User: The target is the heavy metal-binding domain-containing protein from Eubacterium ventriosum.

Target sequence: MIKTTTDSVEGRPIKEYLGIVSGTDIYLVGGVFGGGLSNQENLYNNATKKAMSLLEAKAAKKGANAIVGISVNVTSPGNANNIIVVITGTAVRIKDLDDTEEDALPEL

Starting nanobody, numbered sequentially along its chain: QVQLQESGGGLVQAGGSLRLSCAASGSSISGALVGWYRQAPGKQREFVAISVGGDLIYAGSVKGRFTISRDNAKNTVYLQMNSLEPEDTAVYYCNVFRGGTDYWGQGTQVTVSA

Folding the sequences together gives this model.
């Protein structure tokens, strides 16, 4: 599945808009061991990977072959011990390349 | 702008159940990140459950026992708490994040007796 922050995939027009999808994960901050400072980038990276995996799974269930307009949003609720990572995008079907590649662009 | 009011707390015996409600006013919670948090005396407020975009995320200590849900038409968030344990005793807070701002309720006390 193609995933991009752009609104389109060069050379592969959008054939169908399947709706907005999102993936979410969290991580905790301010742990007992204080391993937070050097470890915070790892926690963020892991949460981002999980959120992206959920986003992709949701898009696949809608029949998408691409997700466009991907945005990563980070939220820190006040007075709480967690950071929330939300990734959003638009699930789409873009023109297929495989078994119809020679005919994929017959339009002139 | 968003005002939140929790209800449904109280005293319950271990193994019991409670359902918390969070009524929102001033703005719709549709599309918002919503969640439940709890704070025991002398401790940091900790996440319990969050809901956004169909994703439900639970703290490890409550997974399988608690269920977050929402009714966008009633502008209300719920927390079903089953198999309650004394360690679940805390003030429970509803949180809504919308438009770059988080909103908190005043909290509802849950006390679980052994």
């Amino acid at each position: 599945m193609i995933k991009t922050t752009t609104d389109s995939v060069e050379g592969r027009p959008i054939k169908e808009y399947l709706g907005i999808v999102s993936g979410t994960d969290i991580y905790l901050v301010g742990g007992v061991f204080g391993g937070g400072l050097s470890n915070q980038e790892n926690l963020y990276n892991n949460a981002t990977k999980k959120a992206m995996s959920l986003l992709e799974a949701k898009a696949a269930k809608k029949g998408a072959n691409a997700i466009v307009g991907i945005s990563v949003n980070v939220t820190s609720p006040g007075n709480a011990n967690n950071i929330i990572v939300v990734i959003t995008g638009t699930a789409v079907r873009i023109k297929d390349l495989d078994d119809t590649e020679e005919d994929a662009l017959p339009e002139l | 702008q968003v005002q939140l009011q929790e209800s449904g707390g109280g005293l319950v015996q271990a193994g019991g159940s409670l359902r918390l409600s969070c009524a929102a006013s001033g703005s719709s919670i549709s599309g918002a990140l919503v969640g439940w948090y709890r704070q025991a005396p002398g401790k940091q407020r900790e996440f319990v459950a969050i809901s956004v975009g169909g994703d439900l995320i639970y703290a490890g200590s409550v997974k399988g026992r608690f269920t977050i849900s929402r009714d966008n038409a009633k502008n209300t968030v719920y927390l079903q708490m089953n198999s309650l344990e004394p360690e679940d005793t805390a003030v429970y807070y509803c949180n809504v994040f919308r438009g770059g701002t988080d909103y908190w309720g005043q909290g509802t006390q849950v006390t679980v007796s052994a």

All structures here are predicted, and binding outcomes are computed from their interfaces rather than measured.

What happens with tyrosine in place of Ile50, in the binder's CDR2?

Model: Predicted affinity decreases sharply. Ile50 rests against the target's Ile84, a hydrophobic strand residue. The tyrosine cannot be placed reliably, so there are no new contacts to interpret, though its large ring may be a poor fit for the space. The starting design remains the best so far.

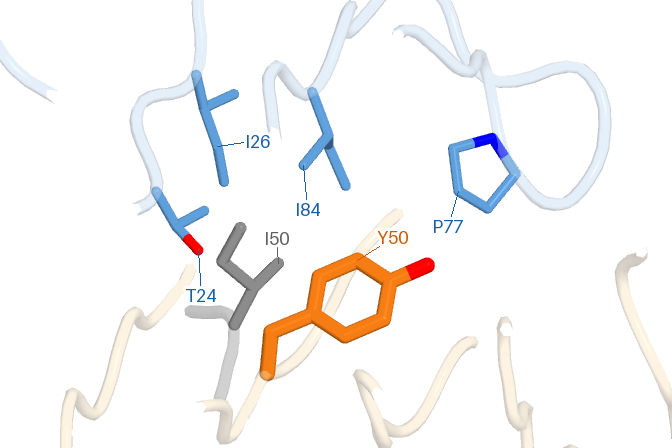
Tyrosine (orange) in place of the binder's Ile50 (gray), with target residues Thr24, Ile26, Pro77 and Ile84 in blue. Only one of the repeated predictions is pictured each time, with dashes for its possible hydrogen bonds; the description keeps to bonds found in a majority of the models.

User: And tyrosine in place of Ile57, in the same loop?

Model: Predicted affinity is about the same. Ile57 lies along the target strand at Thr24, Asp25 and Ile26. Tyrosine still touches Thr24 and Ile26 and adds a hydrogen bond to the Thr24 backbone, but the binder's Asp55 loses its hydrogen bonds and packing with Thr24. Gain and loss may cancel, and the mutation is not kept.

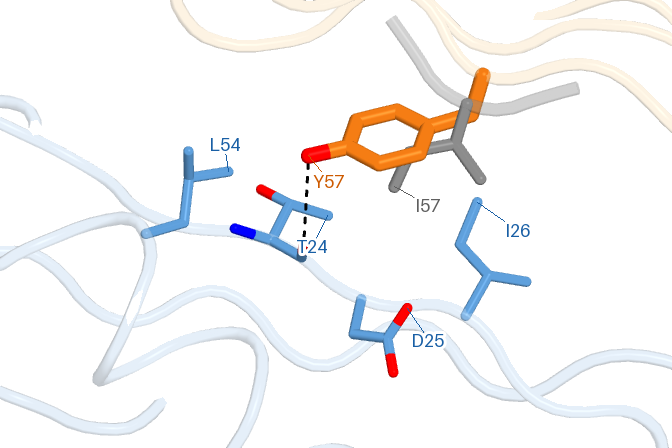
Tyrosine in place of Ile57, with the target's Thr24, Asp25, Ile26 and Leu54.

User: What about threonine in place of Ile57?

Model: This time predicted affinity decreases. Threonine is branched like isoleucine, but shorter and more polar, so it may cover the target's Thr24 to Ile26 less well. Its modelled position is too uncertain to confirm that. Ile57 stays.

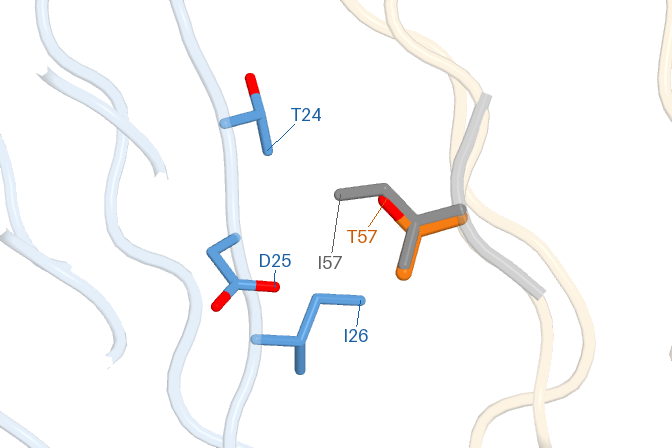
Threonine in place of Ile57, beside target residues Thr24, Asp25 and Ile26.

User: In CDR3, what does histidine in place of Asp102 do?

Model: It increases predicted affinity. Aspartate touches the target's Pro77 and hydrogen bonds to the backbone of Gly78. Histidine gives up that bond but forms others, to Thr75 and the Ser76 backbone, while lying against Ser76 and Pro77. Its ring offers both a flat surface and polar nitrogens, which probably suits this junction of strand and loop. The His102 variant becomes the best design so far.

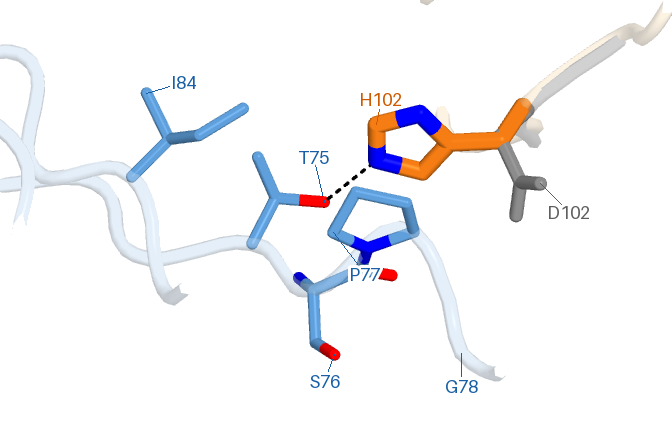
Histidine in place of Asp102, with the target's Thr75, Ser76, Pro77 and Gly78.

User: On that design, how does lysine in place of Asp55 fare?

Model: There is a large decrease in predicted affinity. Asp55, in CDR2, forms a salt bridge with Lys58 on a target helix and hydrogen bonds to the side chain and backbone of the target's Thr24. Lysine loses all of this and touches only the target's Leu54. Elsewhere, binder Gln44 gains a hydrogen bond to the backbone of target Ala80, and binder Arg45 loses contact with target Asn79. The likely cause is the lost polar network, together with a positive charge near Lys58. Asp55 is retained.

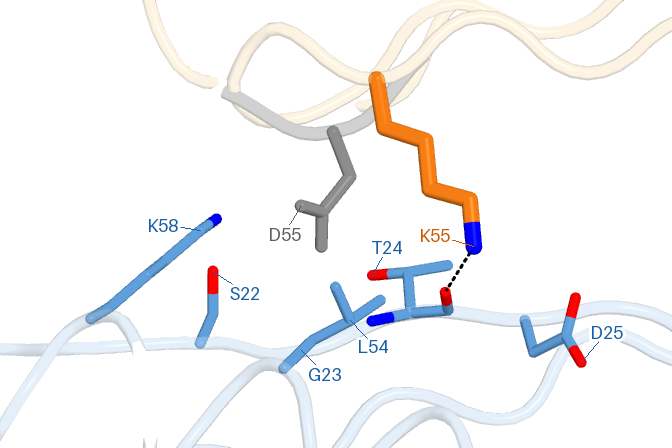
Lysine in place of Asp55, with target residues including Thr24, Leu54 and Lys58.

User: What comes of leucine in place of Gly53, also in CDR2?

Model: Predicted affinity holds level. The glycine backbone hydrogen bonds to the target's Lys58, whereas the leucine backbone bonds to the target's Ser22, which the leucine also leans against. Binder Asp55 gains a bond to Ser22 and binder Val52 reaches target Val86, while binder Ile57 leaves target Asp25. The rearrangement brings no clear benefit, so glycine stays.

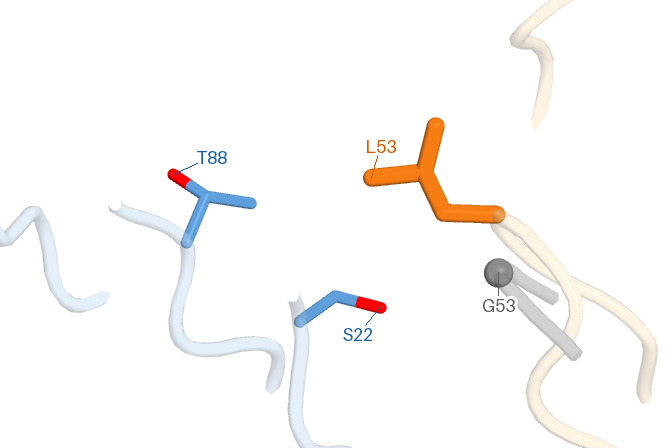
Leucine in place of Gly53, near the target's Ser22 and Thr88.

User: Over in CDR1, what about phenylalanine in place of Leu33?

Model: Predicted affinity hardly moves. Leu33 contacts the target's Ile84, and the larger ring extends this to Thr75 and Val86. The binder's Val52 also meets Val86. Touching more of the target's strands is apparently not enough by itself, and the mutation is set aside.

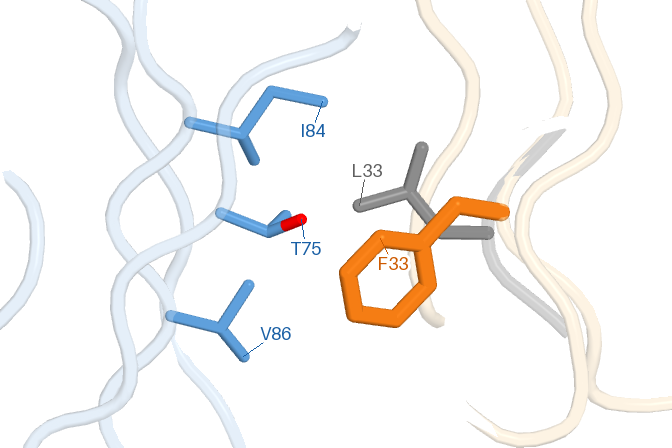
Phenylalanine in place of Leu33, with target residues Thr75, Ile84 and Val86.

User: And proline in place of Leu33?

Model: Again, predicted affinity is essentially unchanged. Proline loses the contact with the target's Ile84 and finds no lasting replacement, although binder Val52 picks up target Val86. This suggests the leucine contact is dispensable in this design, or can be offset. Leu33 is carried forward.

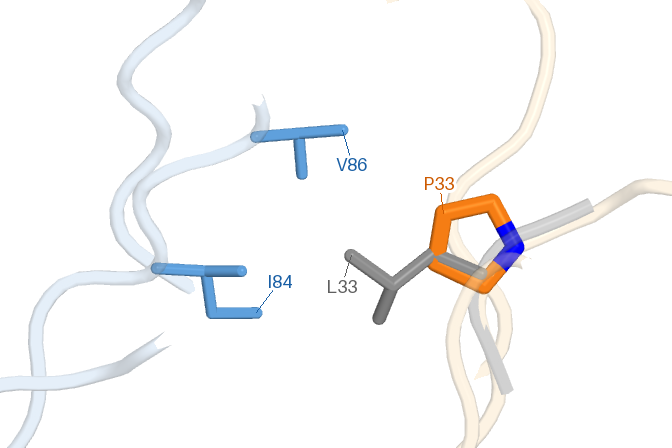
Proline in place of Leu33, beside the target's Ile84 and Val86.

User: How does the round with serine in place of Gly53 turn out?

Model: It leaves predicted affinity about where it was. The hydrogen bond to the target's Lys58 comes from the backbone, so serine makes it too, and its hydroxyl adds no contact. The best design so far keeps glycine.

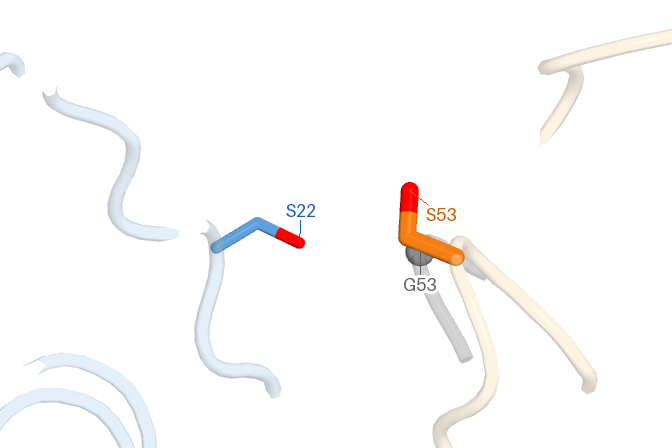
Serine in place of Gly53, near target residue Ser22.

User: Next door, what does isoleucine in place of Val52 do?

Model: Predicted affinity stays much the same. Valine touches the target's Thr24, and isoleucine, one carbon larger, spans both Thr24 and Val86. That small hydrophobic addition seems to count for little and is not adopted.

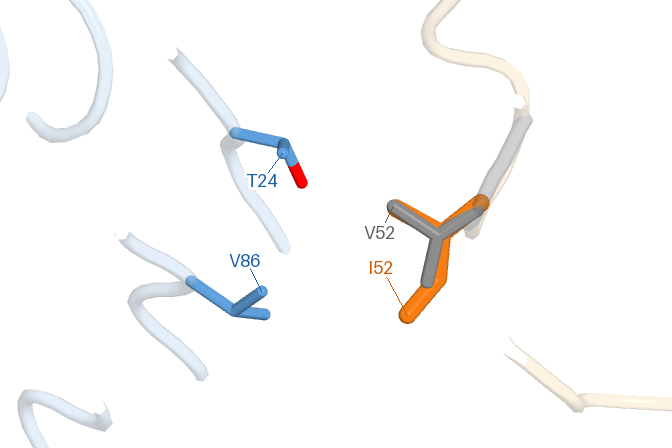
Isoleucine in place of Val52, with the target's Thr24 and Val86.

User: What about phenylalanine in place of Ile50?

Model: Predicted affinity decreases. The ring keeps isoleucine's contact with the target's Ile84 and also reaches Thr24 and Ile26, but the binder's Ile57 loses its own hold on Ile26. Since tyrosine also fares poorly here, a reasonable inference is that an aromatic ring crowds the neighbouring packing. Ile50 remains.

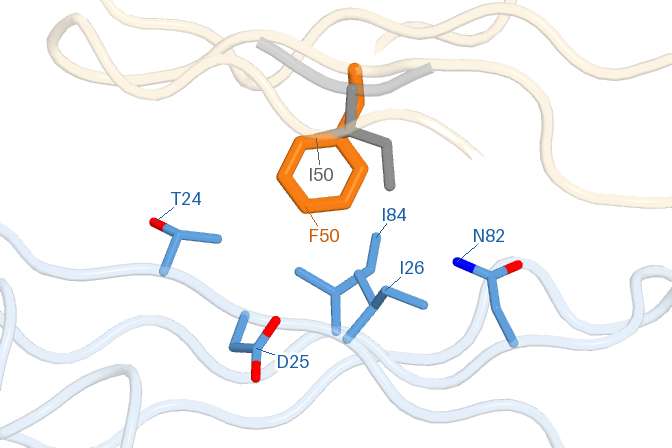
Phenylalanine in place of Ile50, with target residues including Thr24, Ile26 and Ile84.

User: What follows from isoleucine in place of Asn95, in CDR3?

Model: Predicted affinity decreases steeply. Asparagine only grazes the target's Pro77, while isoleucine sits against it. The binder's framework Tyr37 then loses Pro77, and its His102 shifts packing from target Ser76 to Thr75. The branched, nonpolar side chain may be displacing better-placed neighbours around this loop. Asn95 stays.

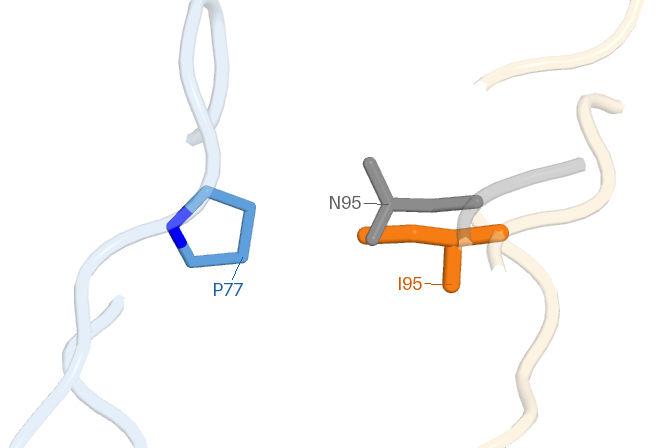
Isoleucine in place of Asn95, beside the target's Pro77.

User: How about histidine in place of Val52?

Model: Predicted affinity increases. Histidine preserves valine's packing against the target's Thr24, adds a hydrogen bond to it and reaches Val86, while the binder's Asp55 stops packing against Thr24. Isoleucine also reaches Val86 without a gain, so the hydrogen bond is the likelier explanation. The best design so far now carries His52 and His102.

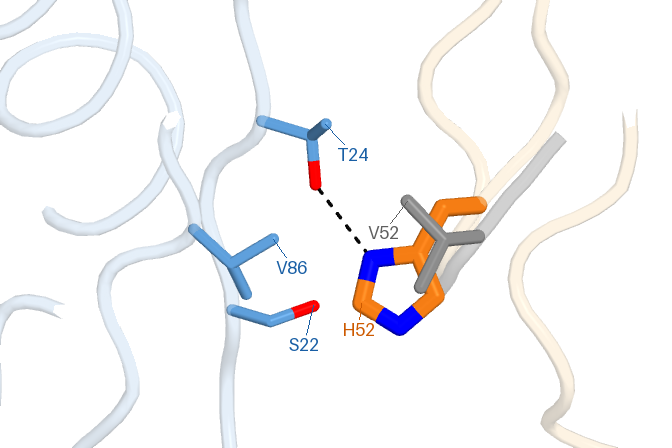
Histidine in place of Val52, with target residues Ser22, Thr24 and Val86.

User: With those histidines present, what does serine in place of Leu33 do?

Model: It decreases predicted affinity. The small, polar serine loses the target's Ile84 and makes no consistent contact. The binder's His52 also loses its hydrogen bond to target Thr24, although binder Asp55 regains packing there. Proline gives up Ile84 at no evident cost in the earlier design, so the penalty may be indirect, with Leu33 helping to position His52. Leucine is kept.

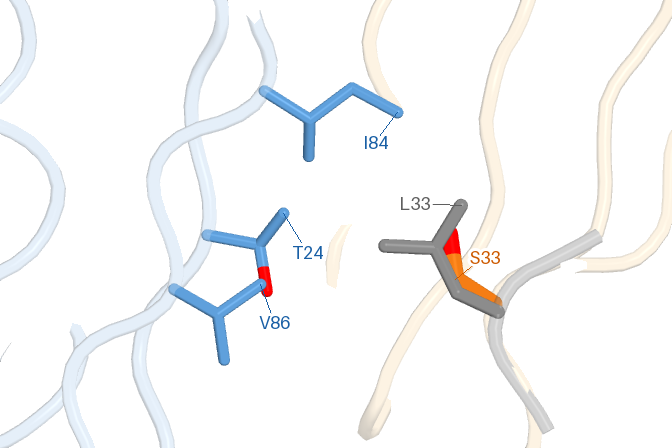
Serine in place of Leu33, with the target's Thr24, Ile84 and Val86.

User: And isoleucine in place of Leu33?

Model: There is no real change in predicted affinity. Like leucine, isoleucine meets the target's Ile84, and the binder's His52 keeps its hydrogen bond, consistent with a supporting role for a hydrophobic side chain here. Binder Asp55 regains packing with target Thr24, while binder Ile57 loses target Asp25. The mutation is not carried forward.

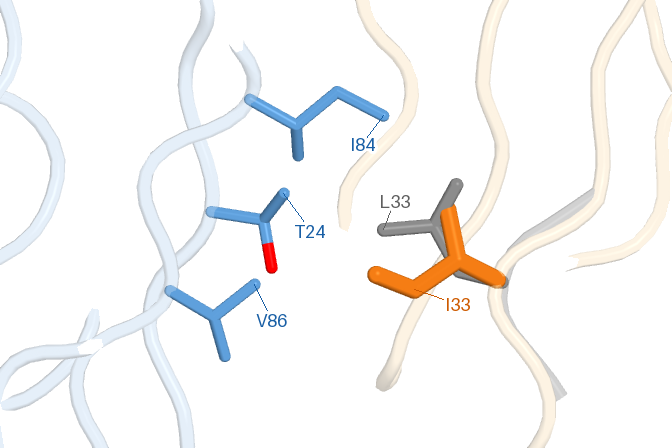
Isoleucine in place of Leu33, near target residues Thr24, Ile84 and Val86.

User: In CDR3, what happens with tyrosine in place of Phe97?

Model: Predicted affinity is comparable. Either ring lies against the target's Thr75, and the added hydroxyl finds no partner on the target. Phe97 stays.

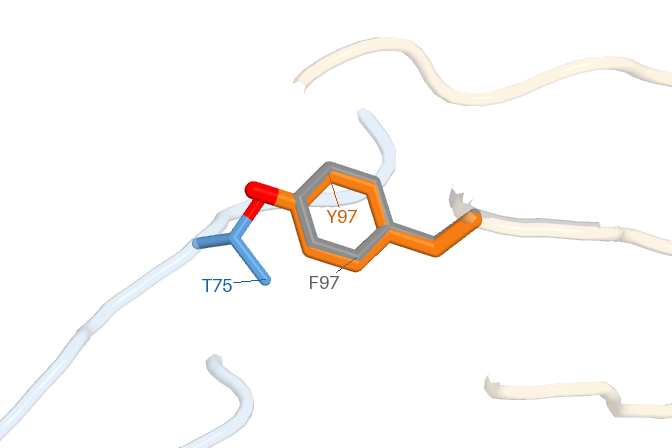
Tyrosine in place of Phe97, beside the target's Thr75.

User: What about glutamate in place of Gly53?

Model: Predicted affinity remains about level. The backbone bond to the target's Lys58 persists, and binder Asp55 again packs against target Thr24. Despite its negative charge, glutamate forms no salt bridge with Lys58, so a nearby opposite charge does not guarantee a pairing. Glycine is retained.

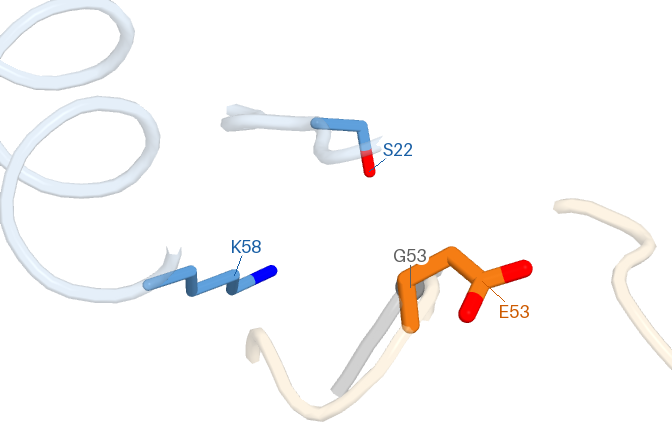
Glutamate in place of Gly53, with target residues Ser22 and Lys58.

User: Which design is best overall, and what does this target want from a binder?

Model: The best has histidine in place of Val52 and histidine in place of Asp102. Its predicted affinity is far higher than the starting nanobody's, and its interface is modelled with confidence.

Final sequence: QVQLQESGGGLVQAGGSLRLSCAASGSSISGALVGWYRQAPGKQREFVAISHGGDLIYAGSVKGRFTISRDNAKNTVYLQMNSLEPEDTAVYYCNVFRGGTHYWGQGTQVTVSA

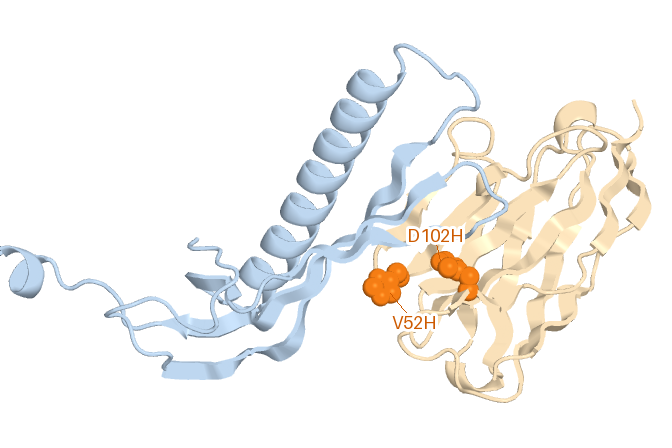
The whole final complex, with the target pale blue, the binder pale orange, and His52 and His102 as orange spheres.

The predictions favor side chains that both pack and hydrogen bond at binder positions 52 and 102. Histidine does this at the target's Thr24 and along Thr75 to Pro77. They also favor aspartate at 55, paired with the target's Lys58, and isoleucine at 50, against its Ile84. Position 57 appears to need a sizeable side chain, such as isoleucine or tyrosine, to cover the strand around target Thr24.

The binder's framework contributes too. Tyr37, Gln44, Arg45, Phe47 and Trp104 contact the target between Pro77 and Asn82, though no round tests alternatives. Binder position 53 accepts varied side chains, and 97 takes phenylalanine or tyrosine. With His52 present, leucine or isoleucine is preferred to serine at 33.

The predictions argue against aromatic rings at 50, lysine at 55, threonine at 57 and isoleucine at 95. Added hydrophobic contact alone brings no predicted gain in these rounds. What they favor is packing combined with a well-placed hydrogen bond, with the neighbouring contacts left largely intact.